# Design review: a helical minibinder against a DUF6036 domain-containing protein

The site on this DUF6036 domain-containing protein from Pseudomonadota posed an awkward chemical problem. Its helices and their connecting loop were crowded with aspartate and glutamate, and offered just one aromatic side chain. Carboxylates are costly to strip of water, so a binder had to find nonpolar contact among groups that resist burial.

Target sequence: MNRGQLQHVILEVGRRFDLETFYIIGSAAIFAAVSDLAPGELTATRDVDVIPLNDDPTLIDRIDFVLGEASDFDDEYGYYVQGASSRTPSYAPRSWQRRCIPVRVETYIGLCMEPHDLALSKLGAGREKDLDFVRAAFDLAVIDRDELLGRVADIDCPQDMRDRIEERIRALAK

Starting binder, 65 residues: MPKLTPEEVEALMATFRASKRRLYDILARLEAEGPPELEERARQALLEFRRVGDEFFAEIERAQQ

All structures and binding effects described here were computed, and none is an experimental finding. Each round made one mutation in the incumbent, the best design up to that point.

## The target's helical face and adjoining loop

In round 1, L27→V made the binder's predicted hold far looser than the incumbent's. L27, on binder helix 1, had rested against E69 in the target's loop, and the variant could not be placed reliably. Valine is shorter and less suited to a helix, so lost reach or a less stable helix may have been responsible.

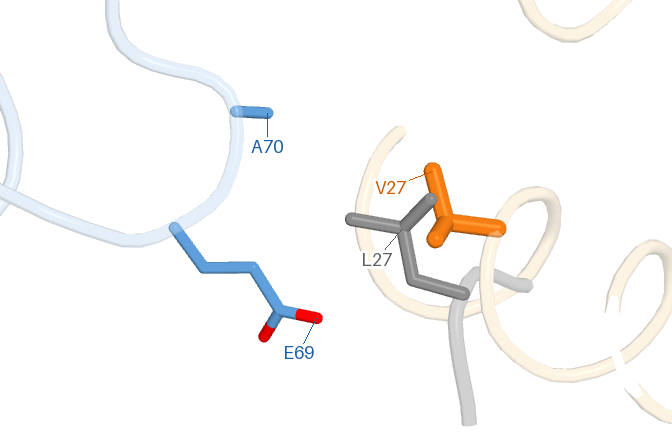
L27→V beside target E69 and A70, with the old side chain in gray, the new one in orange and target residues in blue. Dashes in these pictures mark polar contacts in a single prediction; some don't hold up in repeat predictions, and the text doesn't count them.

The F57→H variant of round 2 was predicted to be a much weaker binder than the incumbent. F57, on binder helix 2, had lain across target D61, R62 and F65. No dependable complex emerged with histidine, suggesting that a smaller, more polar ring covered this patch poorly.

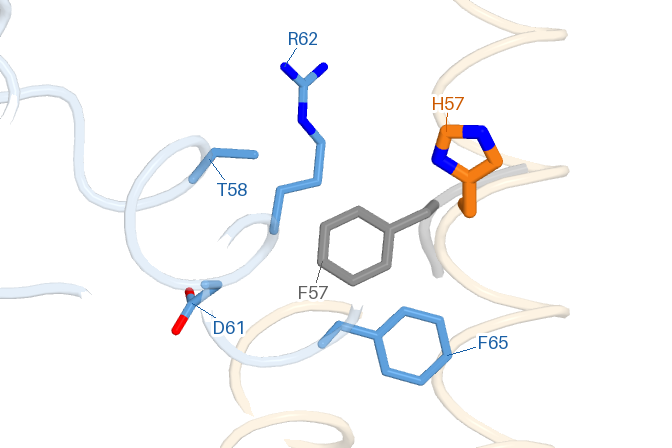
F57→H overlaid on the incumbent's pose, with target T58, D61, R62 and F65.

Swapping in F16→I in round 3 left a far weaker binder in the prediction. From helix 1, binder F16 had also contacted target D61 and F65, and without it the binding mode became uncertain. Isoleucine kept the hydrophobic character but probably could not reproduce the ring's flat face.

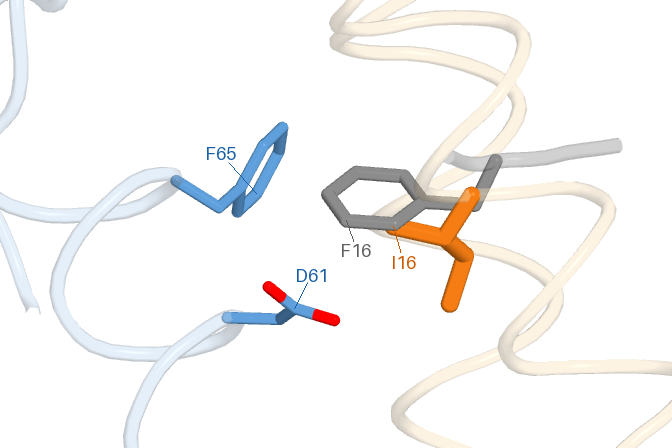
F16→I with target D61 and F65.

Round 4 built F16→L from the incumbent. Toward the target, it was computed to be much the weaker binder, again with no settled position. Leucine suits helices well, so the missing aromatic contact with target D61 and F65 seemed a likelier explanation than helix stability.

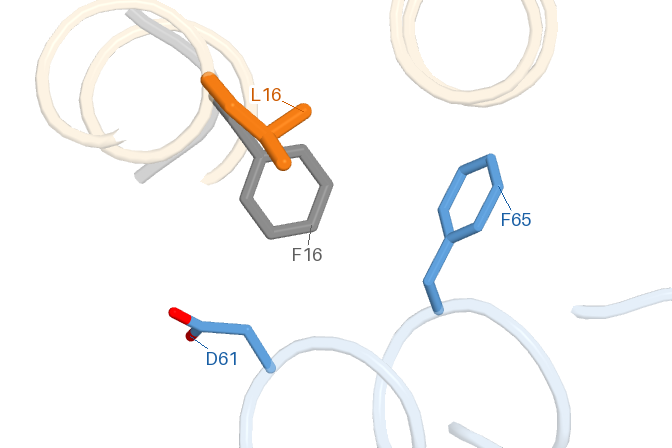
F16→L overlaid on the incumbent's pose, with target D61 and F65.

With K20→L in round 5, modelled binding was far looser than the incumbent's. K20, on binder helix 1, had formed salt bridges with target D61 and D64 while lying against the latter. Leucine could pair with neither carboxylate, which plausibly explained why the variant found no convincing fit.

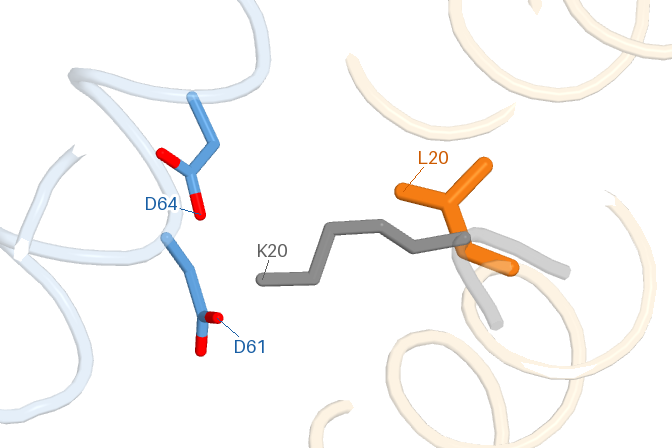
K20→L overlaid on the incumbent's pose, with target D61 and D64.

Round 6's Y24→N variant was predicted to bind much more weakly than the incumbent. Y24, on binder helix 1, had leaned on target E69, and its replacement left the complex ill defined. Asparagine probably offered too little reach and surface to stand in for the ring.

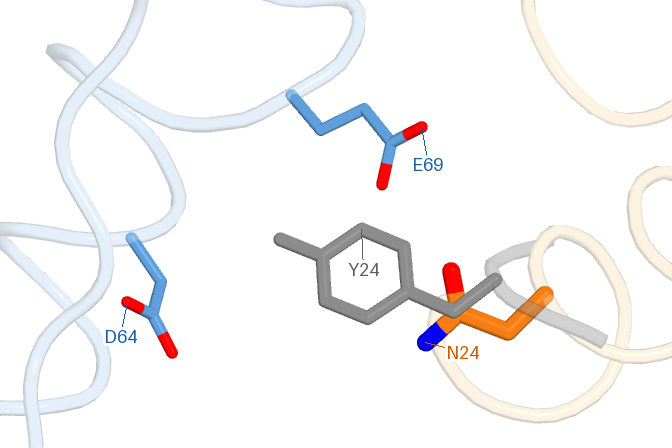
Y24→N with target D64 and E69.

Once L23→Y was swapped in for round 7, the binder ended up far weaker by prediction. L23, on binder helix 1, had only grazed target A70, so little direct contact was at stake. Tyrosine may have crowded the loop or the binder's own helices, but there was no trustworthy complex to check.

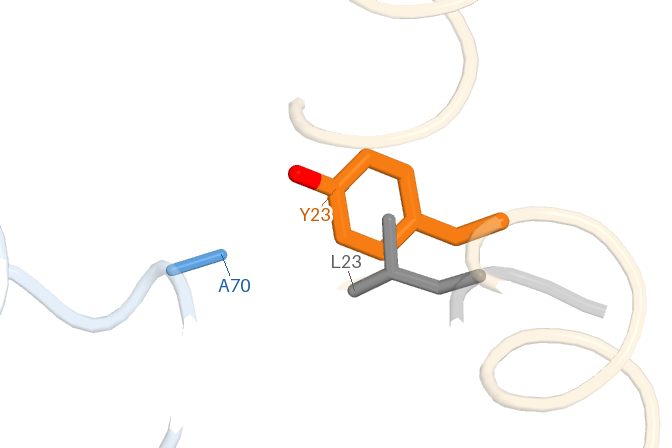
L23→Y with target A70.

The F16→W variant was made from the incumbent in round 8 and was the weaker predicted binder by a wide margin. It could not be positioned with confidence. Tryptophan kept an aromatic face for target D61 and F65 but added bulk, so the three mutations at this position together suggested a space closely matched to phenylalanine.

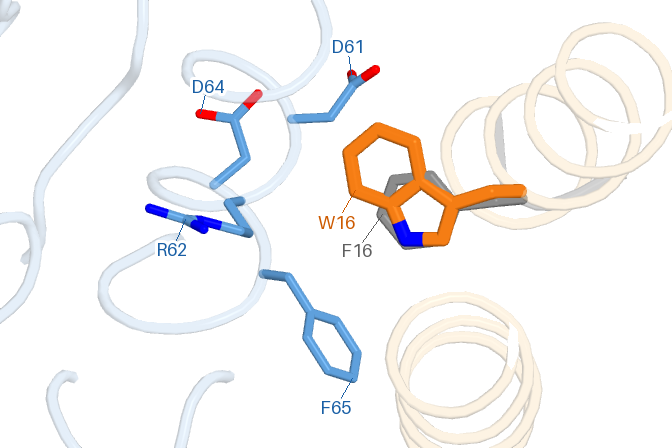
F16→W overlaid on the incumbent's pose, with target D61, R62, D64 and F65.

## Around target F65 and the start of the loop

In round 9, F49→Y gave tighter predicted binding than the incumbent and was carried forward. Both rings at this position on binder helix 2 sat against target F65; elsewhere, binder R17 stopped packing against target D61. These contacts did not explain the gain, although a hydroxyl may have suited the polar surroundings while preserving the ring contact.

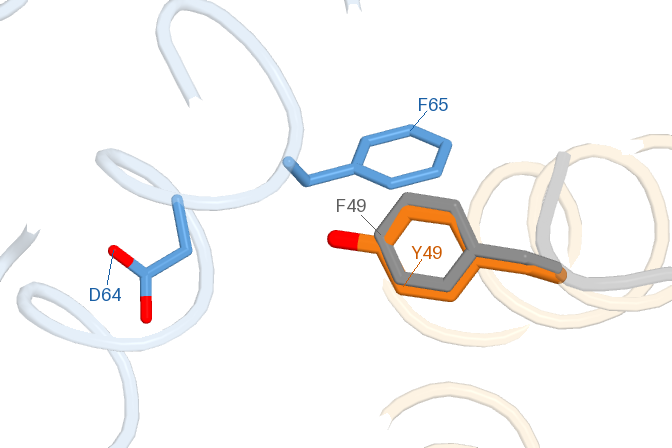
F49→Y with target D64 and F65.

The Y49→W variant of round 10 was modelled as a far weaker binder than the new incumbent. Binder Y49 had met target F65, whereas tryptophan yielded no reliable arrangement. A position that accepted phenylalanine and tyrosine apparently could not accommodate the wider, fused ring.

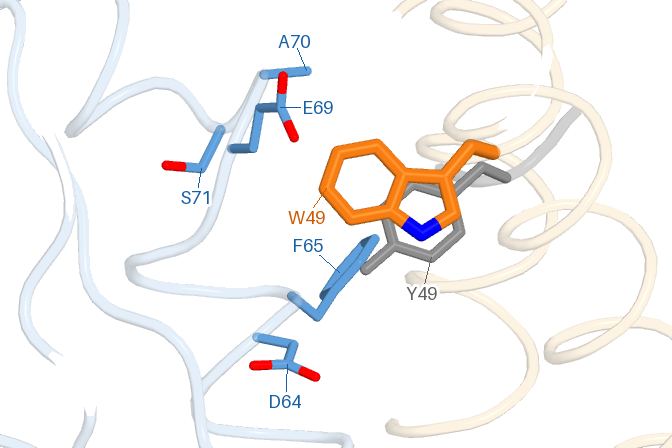
Y49→W with target D64, F65, E69, A70 and S71.

Introducing Y24→R in round 11 produced a much weaker predicted binder. Arginine could in principle have paired with target E69, against which binder Y24 had rested, but no well-defined complex resulted. Taken with the asparagine result, this suggested that the ring supplied packing that neither a small polar group nor a positive charge replaced.

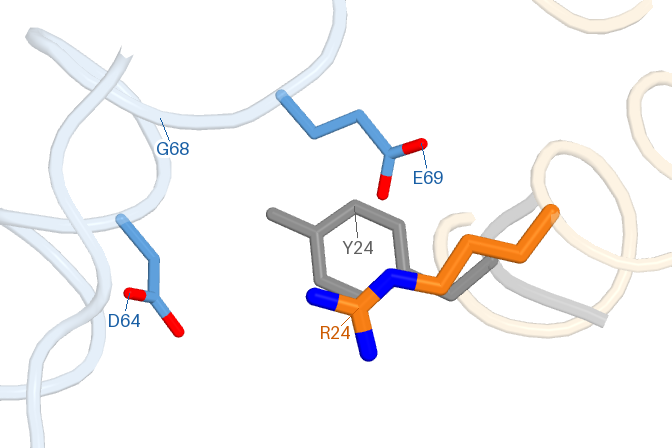
Y24→R with target D64, G68 and E69.

Round 12 derived G53→I from the incumbent, and it was computed to be by far the weaker binder. G53, on binder helix 2, had just brushed target F65, and the variant's placement was uncertain. Glycine's lack of a side chain may have left room for the target ring that isoleucine took away.

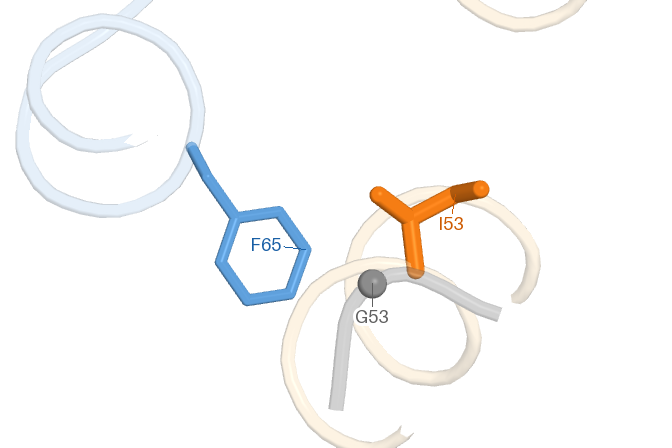
G53→I overlaid on the incumbent's pose, with target F65.

## The rim of the interface

With E31→R in round 13, the binder was predicted to hold more tightly than the incumbent, and replaced it. E31, on binder helix 1, had put a negative charge close to target E69. Arginine formed a salt bridge with that same residue, so the gain probably came from turning a repulsion into an attraction.

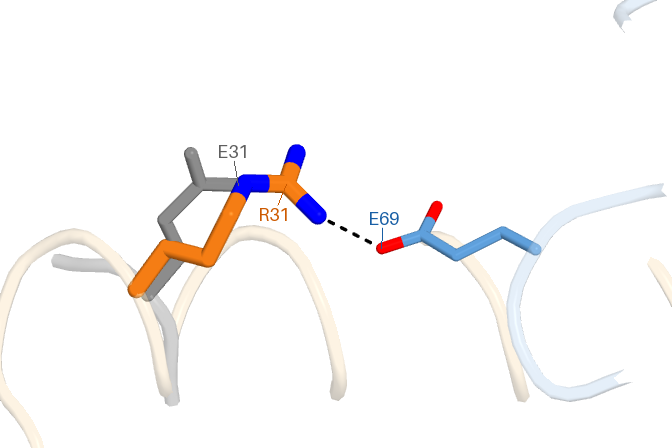
E31→R with target E69.

The D54→N variant of round 14 was a stronger predicted binder than the incumbent and was kept, alongside Y49 and R31. Both side chains at this position on binder helix 2 made only glancing contact with target F65, which left the gain unexplained. Removing a negative charge may have eased longer-range repulsion from the acidic site.

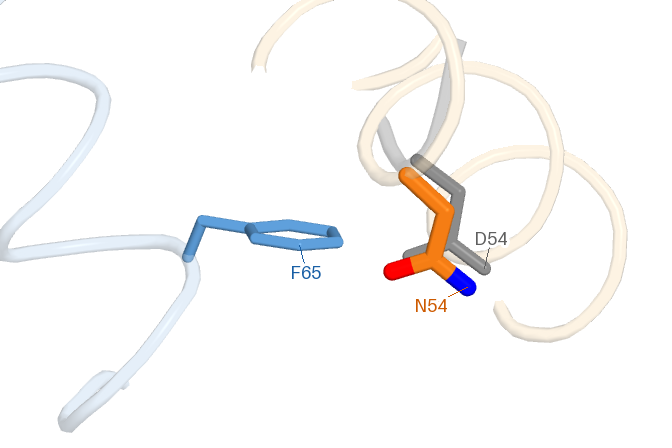
D54→N with target F65.

## Binder helix 1 and the target's carboxylates

Swapping in L27→A in round 15 left the binder far weaker in the prediction. Leucine's packing against target E69 shrank to a faint touch. Binder Y24 gained packing against target E69 and binder R50 a salt bridge with target D75, but these did not compensate. Because alanine favors helices, lost reach became the simplest explanation for both this result and the valine one.

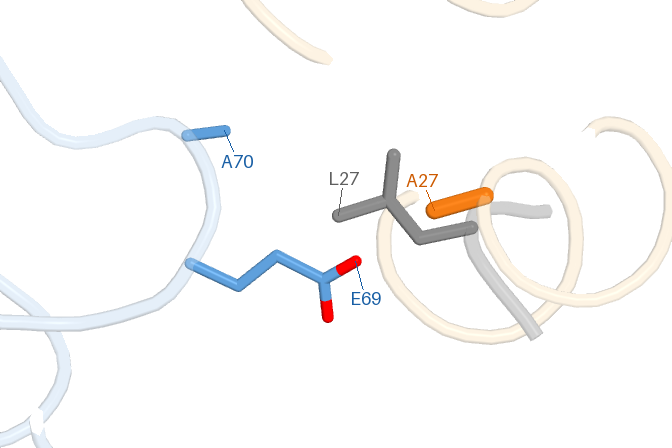
L27→A with target E69 and A70.

Round 16 built R31→A from the incumbent. Toward the target, it was the weaker predicted binder. The salt bridge with target E69 disappeared and alanine made no lasting contact, although binder R50 picked up a bridge to target D75. This suggested that arginine contributed an attraction of its own, beyond removing the original glutamate.

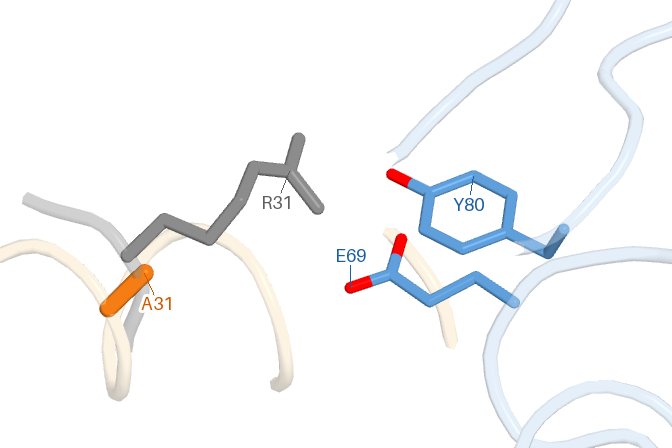
R31→A with target E69 and Y80.

In round 17, K20→A made computed binding far looser than the incumbent's. Without the binder lysine that had bridged target D61 and D64, no credible binding mode remained. Leucine and alanine differ in size yet fared alike, pointing to the lost charge as the likely cause.

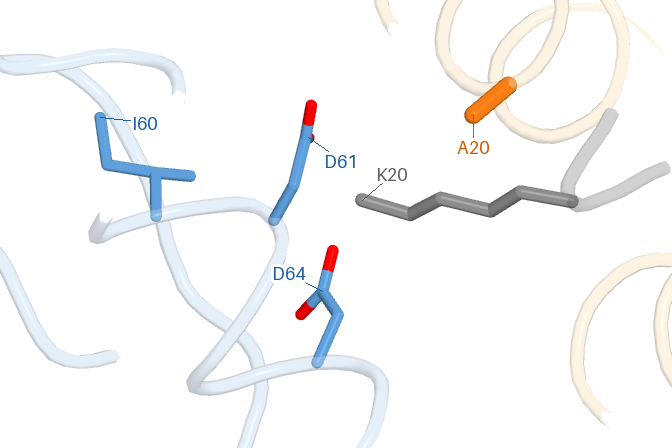
K20→A with target I60, D61 and D64.

## The interface as a whole

The best design was the incumbent from round 14, carrying E31→R/F49→Y/D54→N. It was predicted to bind far better than the starting design, and its interface was modelled with confidence.

Final binder: MPKLTPEEVEALMATFRASKRRLYDILARLRAEGPPELEERARQALLEYRRVGNEFFAEIERAQQ

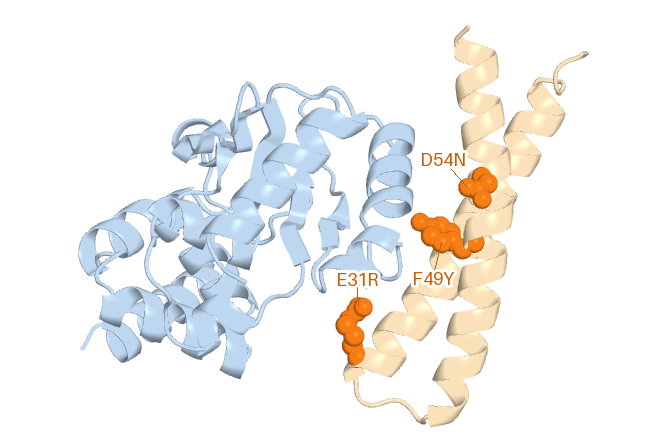
The final complex, with the target in pale blue, the binder in pale orange and side chains that differ from the start as orange spheres.

The predictions favored an aromatic cluster around target F65: phenylalanine at binder positions 16 and 57, tyrosine at 49, and glycine nearby at 53. Along the target's loop, they favored keeping binder L23, Y24 and L27, although Y24 was not among the final design's main contacts.

Around this packing, they favored positive charges in specific places, with binder K20 pairing with target D61 and D64 and binder R31 with target E69. Binder R17 also bridged to target D61, binder L46 rested against target A70, and binder R50 paired with target D72 while hydrogen bonding to the backbone of target A70. Those three binder positions were never mutated, so their preferences remained untested.

The binder changes to avoid, by prediction, were reshaping the rings at 16 and 57, adding bulk at 23 or 53, placing tryptophan at 49, shortening L27, neutralizing K20 or R31, and trading away Y24, even for a positive charge. Overall, the predictions favored closely fitted nonpolar side chains, basic residues within reach of the target's carboxylates, and no acid at binder positions 31 and 54.